Side-chain edits in a nanobody against a RelE/ParE family toxin

The site on this bacterial type II toxin-antitoxin system toxin, a member of the RelE/ParE family, posed a problem of mixed chemistry. Its helices and loops placed arginines, an aspartate and polar amides beside nonpolar methionine, isoleucine and proline. A binder had to cover the nonpolar surface while accommodating charges of both signs. All structures and changes in binding described here came from computation, and none was measured.

Target sequence: MIKSFRDQETQKVFSRQRSRKLPPDIQQVAYRKLRMLSNAQTLADLRIPPANRLEKLAGDRAGQYSIRINDQWRICFEWHDGGAYKVEIVDYH

Starting nanobody sequence: EVQLVESGGGVVQPGGSLRLSCVASRITVSERLMAWYRQTPGNQRDWLATIYRNGYTYYADSVKGRFTVSRDNAKNTVYLQMNSLRPEDTALYYCRDADDDYWGQGTLVTVSS

Backbone model:
Amino acid sequence: MIKSFRDQETQKVFSRQRSRKLPPDIQQVAYRKLRMLSNAQTLADLRIPPANRLEKLAGDRAGQYSIRINDQWRICFEWHDGGAYKVEIVDYH
Amino acid sequence: EVQLVESGGGVVQPGGSLRLSCVASRITVSERLMAWYRQTPGNQRDWLATIYRNGYTYYADSVKGRFTVSRDNAKNTVYLQMNSLRPEDTALYYCRDADDDYWGQGTLVTVSS
Repeated sequence: MIKSFRDQETQKVFSRQRSRKLPPDIQQVAYRKLRMLSNAQTLADLRIPPANRLEKLAGDRAGQYSIRINDQWRICFEWHDGGAYKVEIVDYH
Repeated sequence: EVQLVESGGGVVQPGGSLRLSCVASRITVSERLMAWYRQTPGNQRDWLATIYRNGYTYYADSVKGRFTVSRDNAKNTVYLQMNSLRPEDTALYYCRDADDDYWGQGTLVTVSS
């Protein structure tokens, strides 16, 4: 279950509202990945499909995890107590 | 000890439909992350669909709109309904309990004109 969002644009995509700040071509995939994140009970659930490329982040994002939307964009989040916190769609150039 | 037994495979013409079944023993399918995969000779198993413990489903783009995963908790069974079948859907189809990485033996689907 998603417990909180880090920004309004991610919350809009999850609520099926169009974001004007995010590329239009990623928003449908991002929505489906956010639904997956919301329905996961354990972090390991997110290893499927393998294209998620679930990754524990380091450096400035230590304590976060990510799953991929595509080669450039990711969903980043913190995970504890069976929930995702501070969920954010991020440009990962 | 855990067994997943797939069935329902067979030969079908393009455009046809099949429903695959995966009967589980020693686990409860509603408490597990259950998934369907397929494999063609010389290739890795491809993920197709997942059914989450709360009933949410997620599909690979290649099958979205044609395949439907579901379950019957009273029968401890996961299903894959396959519609609008194409020759490229010919494969060995596997059921998986992804929590403990248990696999069935597979059921063969052949789509040929």

Residues were numbered sequentially along each chain, without an antibody numbering scheme. The starting nanobody met the target mainly through CDR2, its second complementarity-determining region, with further contacts from CDR1 and the framework. Each candidate carried one edit and was compared with the running best, initially the starting design.

(1) Changing tyrosine 56 to glutamate in CDR2 was predicted to destabilize the complex greatly. The tyrosine had packed against target Arg35 and Asn39. Glutamate might in principle have paired with the arginine, but no reliable binding arrangement emerged, suggesting that a nearby opposite charge was not enough.

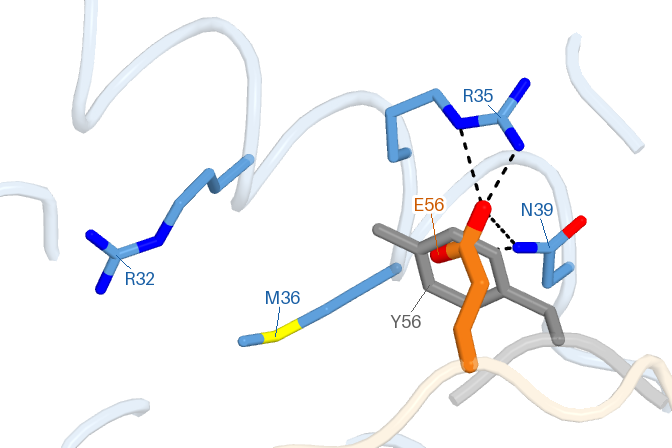
Tyrosine 56 to glutamate, with the old side chain in gray, the new one in orange, and target Arg32, Arg35, Met36 and Asn39 in blue. Only one of the repeated predictions is pictured each time, with dashes for its possible hydrogen bonds; some don't hold up in repeat predictions, and the text doesn't count them.

(2) The CDR2 edit of tyrosine 58 to tryptophan was computed to be highly unfavorable. Tyr58 had rested on target Arg32, Met36 and Pro49, whereas the candidate could not be placed with confidence. The larger ring system may have crowded this spot.

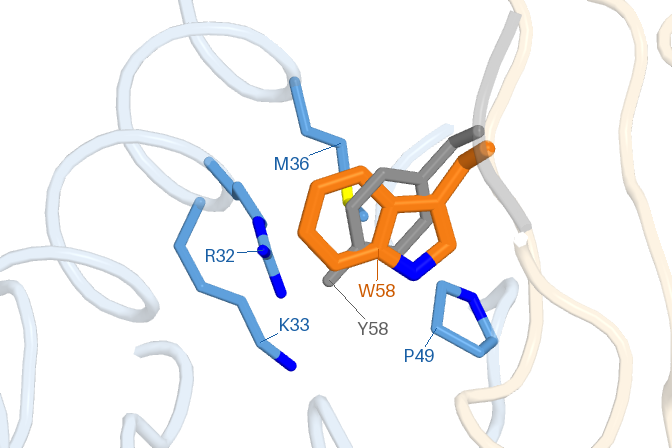
Tyrosine 58 to tryptophan, near target Arg32, Lys33, Met36 and Pro49.

(3) With tyrosine 56 to glutamine, predicted affinity decreased sharply. No dependable model showed what replaced the ring's packing on target Arg35 and Asn39. Since neutral glutamine fared like glutamate, negative charge alone was unlikely to explain the earlier result.

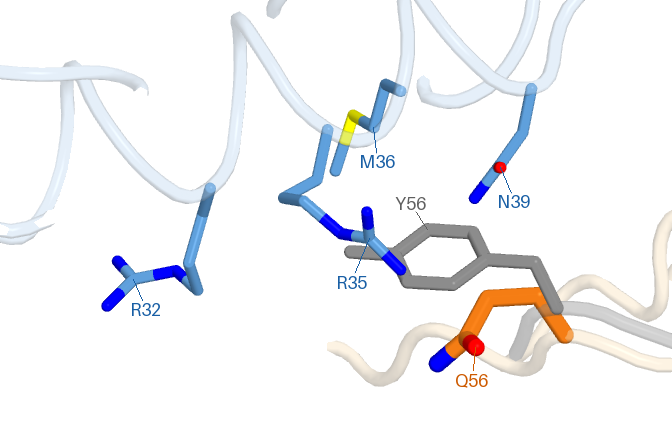
Tyrosine 56 to glutamine, near target Arg32, Arg35, Met36 and Asn39.

(4) Trimming tyrosine 52 to alanine in CDR2 was expected to hurt binding badly. The ring had lain against target Met36, Asn39 and Ala40, where a helix gave way to a loop. A methyl group probably could not cover that surface, and the candidate's position on the target was uncertain.

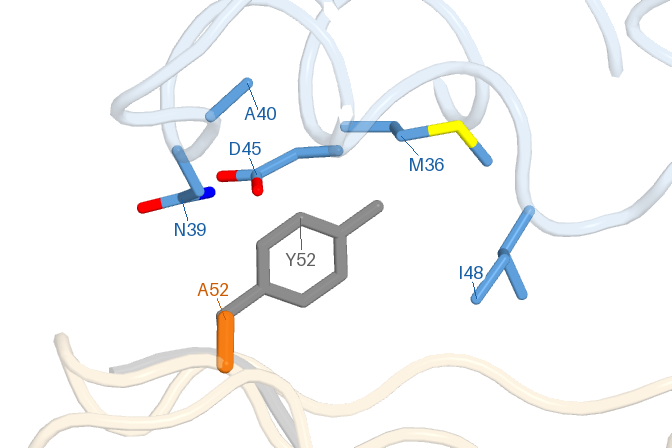
Tyrosine 52 to alanine, overlaid on the earlier pose, with target Met36, Asn39, Ala40, Asp45 and Ile48.

(5) In CDR1, leucine 33 to isoleucine gave a candidate far inferior by the score. Leu33 had packed against target Asp45, and its isomer yielded no trustworthy complex. Size and hydrophobicity were conserved, so moving the branch closer to the backbone may have spoiled the fit.

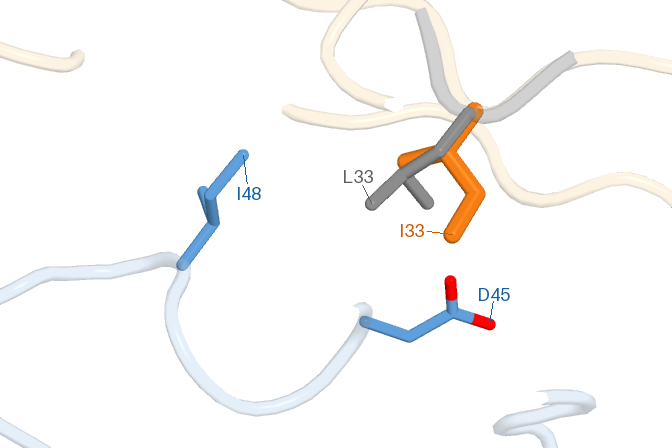
Leucine 33 to isoleucine, overlaid on the earlier pose, with target Asp45 and Ile48.

(6) Leucine 33 to phenylalanine was computed to be strongly unfavorable. A rigid ring replaced the side chain that had touched target Asp45, and the binding arrangement became unreliable. Together, the edits at this position suggested that leucine's shape mattered beyond its nonpolar character.

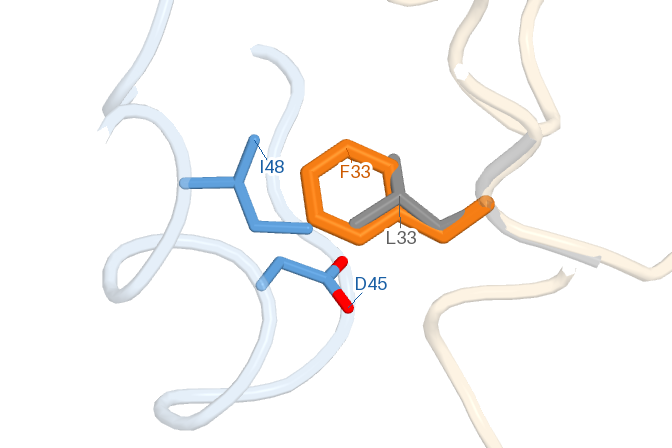
Leucine 33 to phenylalanine, overlaid on the earlier pose, with target Asp45 and Ile48.

(7) Replacing tyrosine 52 with valine was predicted to destabilize the complex severely. Its contacts could not be assigned with confidence. Although larger than alanine, valine had neither the reach nor the hydroxyl of tyrosine, and probably could not reproduce the fit against target Met36, Asn39 and Ala40.

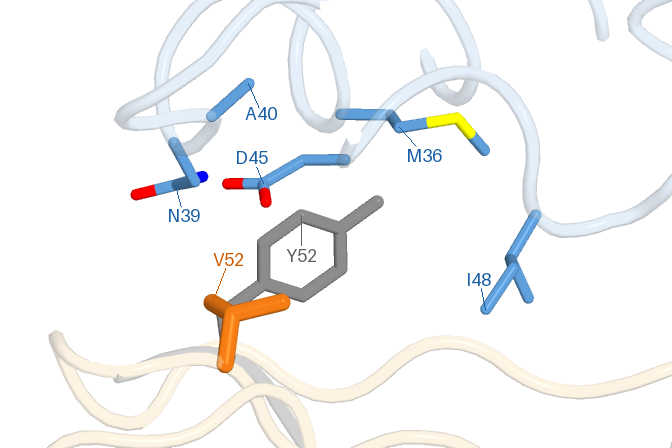
Tyrosine 52 to valine, overlaid on the earlier pose, with target Met36, Asn39, Ala40, Asp45 and Ile48.

(8) Predicted affinity decreased steeply on changing threonine 50 to serine in CDR2. Thr50 had only grazed target Ile48, yet removing its methyl group left no credible model of the complex. So marginal a contact did not explain so large an effect.

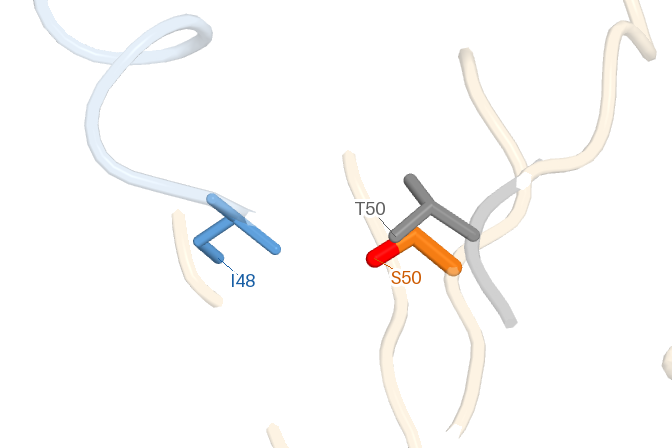
Threonine 50 to serine, near target Ile48.

(9) Arginine 53 to proline, in CDR2, was expected to hurt considerably. The arginine had packed on target Gln41 and formed a salt bridge with target Asp45. Proline could supply no such charge and also restricted the backbone. Either might have accounted for the failure to find a convincing pose.

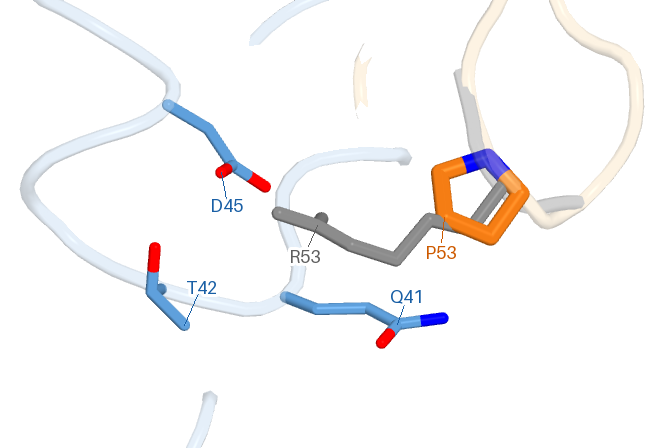
Arginine 53 to proline, overlaid on the earlier pose, with target Gln41, Thr42 and Asp45.

(10) The candidate bearing arginine 53 to glutamine was much inferior by the score. Glutamine was flexible and polar, without proline's backbone restriction, but its complex was also poorly defined. The shared loss of a long, positive side chain able to pair with target Asp45 was the simplest explanation for both results.

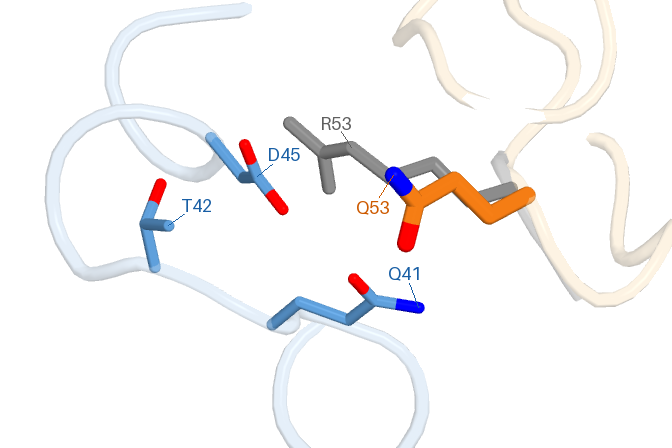
Arginine 53 to glutamine, overlaid on the earlier pose, with target Gln41, Thr42 and Asp45.

(11) Tyrosine 58 to isoleucine was predicted to stabilize the complex, and this candidate became the running best. Where tyrosine had touched target Arg32, Met36 and Pro49, isoleucine packed only on Met36. Binder Tyr52 also lost contact with Met36, and binder Asn54 stopped packing on target Asn39 while keeping its hydrogen bond. The gain therefore did not come from added contacts. A compact aliphatic group may have suited the methionine better than either aromatic side chain.

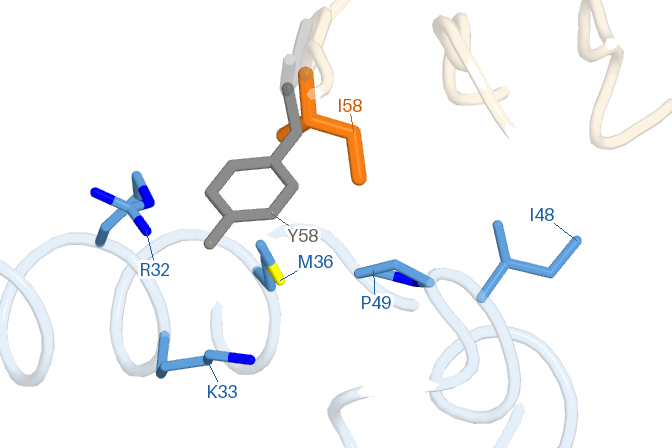
Tyrosine 58 to isoleucine, near target Arg32, Lys33, Met36, Ile48 and Pro49.

(12) On the Ile58 background, tyrosine 52 to phenylalanine was computed to be very unfavorable. Phenylalanine packed on target Asn39 and Ala40 just as tyrosine had, so the contacts did not account for the loss. The hydroxyl was the only chemical difference, which implied a role for it beyond the ring's packing.

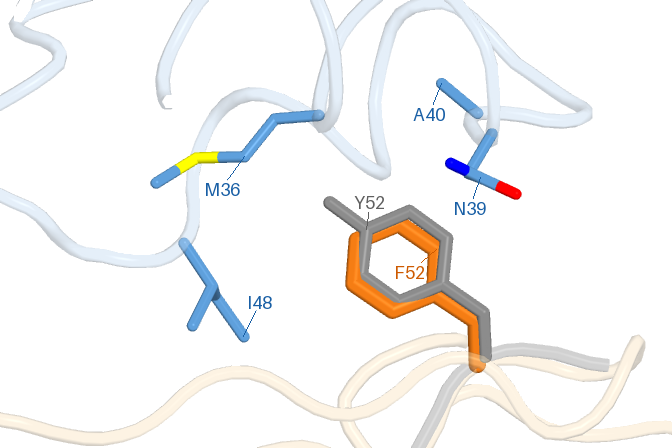
Tyrosine 52 to phenylalanine, near target Met36, Asn39, Ala40 and Ile48.

(13) Changing asparagine 54 to arginine in CDR2 brought a large decrease in predicted affinity. Asn54 had been hydrogen bonded to target Asn39, and no reliable pose was found with arginine. The longer, charged side chain probably could not reproduce the short amide's geometry.

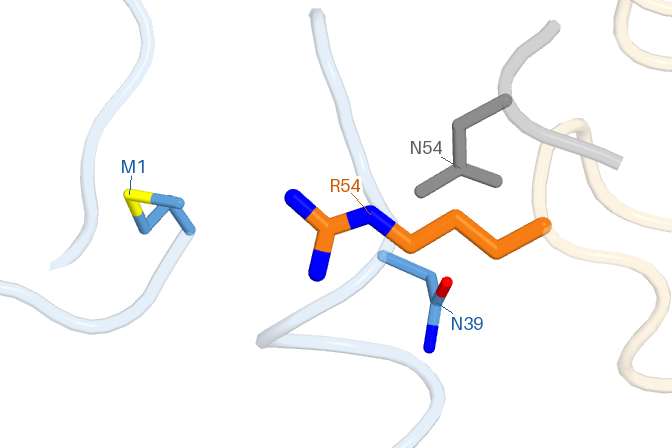
Asparagine 54 to arginine, near target Met1 and Asn39.

(14) Tyrosine 52 to arginine was expected to hurt a great deal. It exchanged the ring on target Asn39 and Ala40 for a flexible cation, and the binder's placement became uncertain. With small, branched, aromatic and charged replacements all disfavored, this position appeared to need tyrosine's combination of ring and hydroxyl.

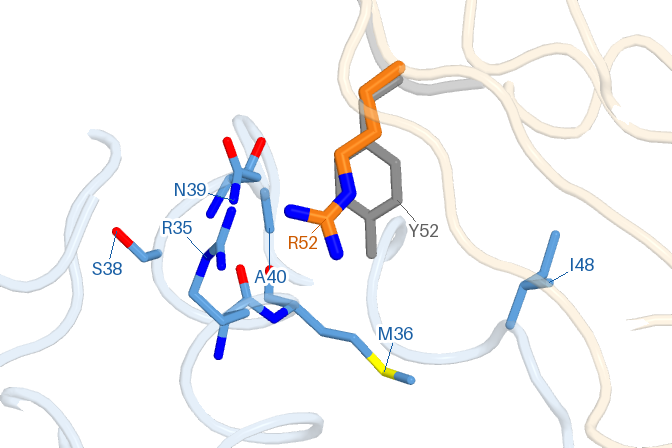
Tyrosine 52 to arginine, overlaid on the earlier pose, with target Arg35, Met36, Ser38, Asn39, Ala40 and Ile48.

(15) For tyrosine 56 to arginine, the prediction was a strongly destabilized complex. The ring's packing on target Arg35 and Asn39 gave way to no well-defined interface. Repulsion from Arg35 was possible, but glutamate and glutamine had also fared poorly, pointing to a broader mismatch with long, flexible polar side chains.

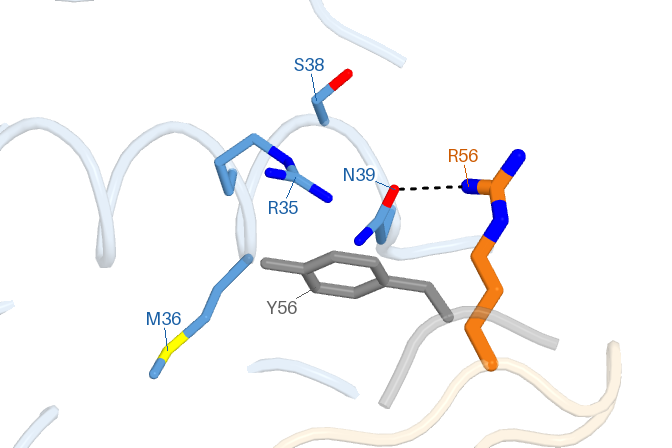
Tyrosine 56 to arginine, near target Arg35, Met36, Ser38 and Asn39.

(16) Enlarging threonine 50 to tryptophan was far inferior by the score. The bulky ring did not turn the faint contact with target Ile48 into any dependable packing. As serine had also been disfavored, threonine may have served a local structural role that tolerated little change in size.

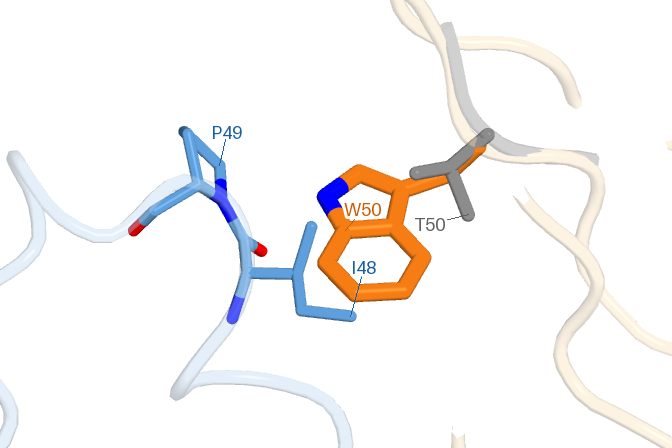
Threonine 50 to tryptophan, overlaid on the earlier pose, with target Ile48 and Pro49.

(17) Predicted affinity increased with tyrosine 56 to alanine, which joined Ile58 in the running best. Alanine kept the contact with target Asn39 and gave up that with target Arg35, which instead formed a hydrogen bond with the backbone of binder Thr57. Binder Leu33 gained packing on target Ile48, while binder Trp47 shifted from Ile48 to target Met36. Binder Tyr52 lost contact with target Ala40, and binder Lys64 no longer lay near the like charge of target Arg32. The small side chain may have let the CDR2 backbone settle against the helix, which the longer polar replacements would not have allowed.

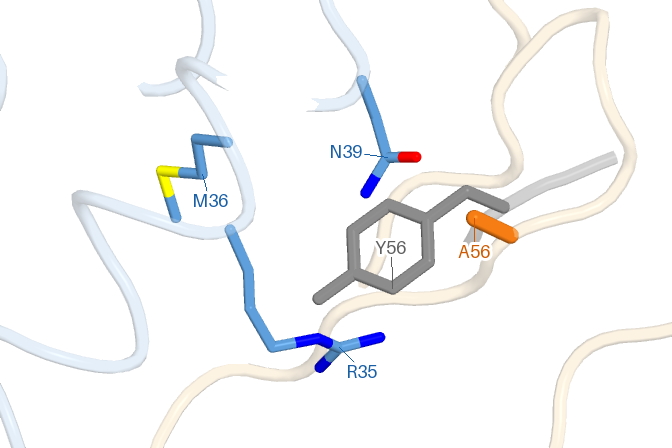
Tyrosine 56 to alanine, near target Arg35, Met36 and Asn39.

(18) In CDR3, arginine 96 to phenylalanine was computed to be favorable and was carried forward with Ile58 and Ala56. Both old and new side chains made only glancing contact with target Ile48, so direct packing explained little. Binder Asp99, however, was no longer close to target Asp45. Relief of that repulsion, or removal of a charge beside the nonpolar Ile48, may have contributed.

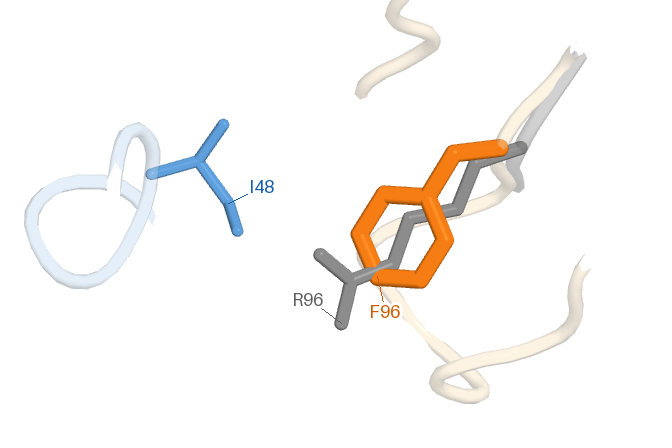
Arginine 96 to phenylalanine, near target Ile48.

(19) Isoleucine 58 to proline was predicted to destabilize the complex markedly. In the running best, Ile58 had come to pack on target Arg32, Arg35 and Met36, whereas proline gave no credible pose. Its ring offered less reach and may have distorted the backbone next to binder Thr57.

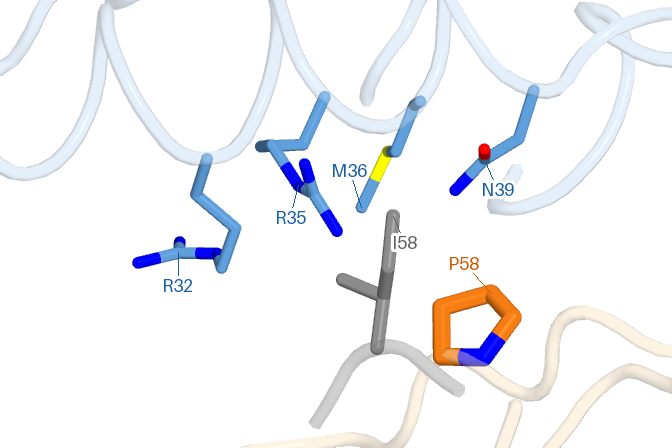
Isoleucine 58 to proline, near target Arg32, Arg35, Met36 and Asn39.

The best design overall was candidate 18, which combined tyrosine 58 to isoleucine, tyrosine 56 to alanine and arginine 96 to phenylalanine. It was far superior to the starting design by the score, and its interface was predicted with confidence.

Final nanobody sequence: EVQLVESGGGVVQPGGSLRLSCVASRITVSERLMAWYRQTPGNQRDWLATIYRNGATIYADSVKGRFTVSRDNAKNTVYLQMNSLRPEDTALYYCFDADDDYWGQGTLVTVSS

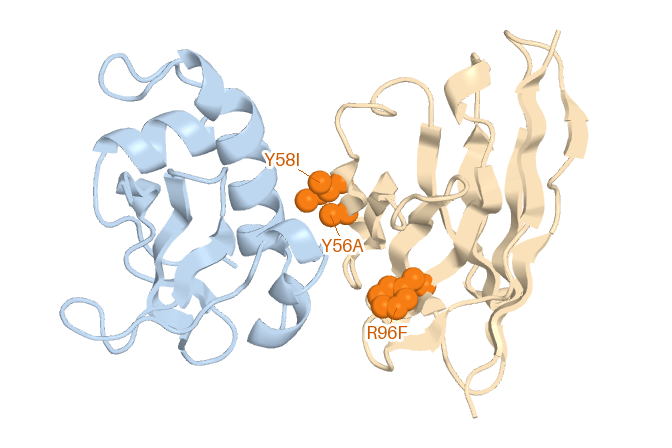
The whole final complex, with the target in pale blue, the binder in pale orange and the side chains that differed from the start as orange spheres.

Taken together, the predictions favored a close fit of CDR2 along the target helix bearing Arg32, Arg35, Met36 and Asn39. This was best served by a branched aliphatic residue, isoleucine, at binder position 58 and a small one, alanine, at 56, with the Thr57 backbone hydrogen bonded to Arg35. Target Asn39 was best met by the short amide of binder Asn54 and by binder Tyr52 with its hydroxyl intact. Target Asp45 called for the positive charge of binder Arg53 and the shape of binder Leu33, which also covered target Ile48. Near Ile48, threonine was preferred at binder position 50, and phenylalanine over arginine at 96.

The final model also included contacts from binder positions that were never edited: Asp61 formed a salt bridge with target Arg32, Trp47 packed on Met36 and Pro49, Tyr37 on Pro50, and Ala98 on Ile48. The predictions argued against long polar side chains at binder position 56, tryptophan or proline at 58, and loss of the charge at 53. They also disfavored every replacement tried at 33, 50, 52 and 54, even conservative ones. Both favorable CDR2 edits made a tyrosine smaller, suggesting that this site rewarded a close fit more than side-chain bulk.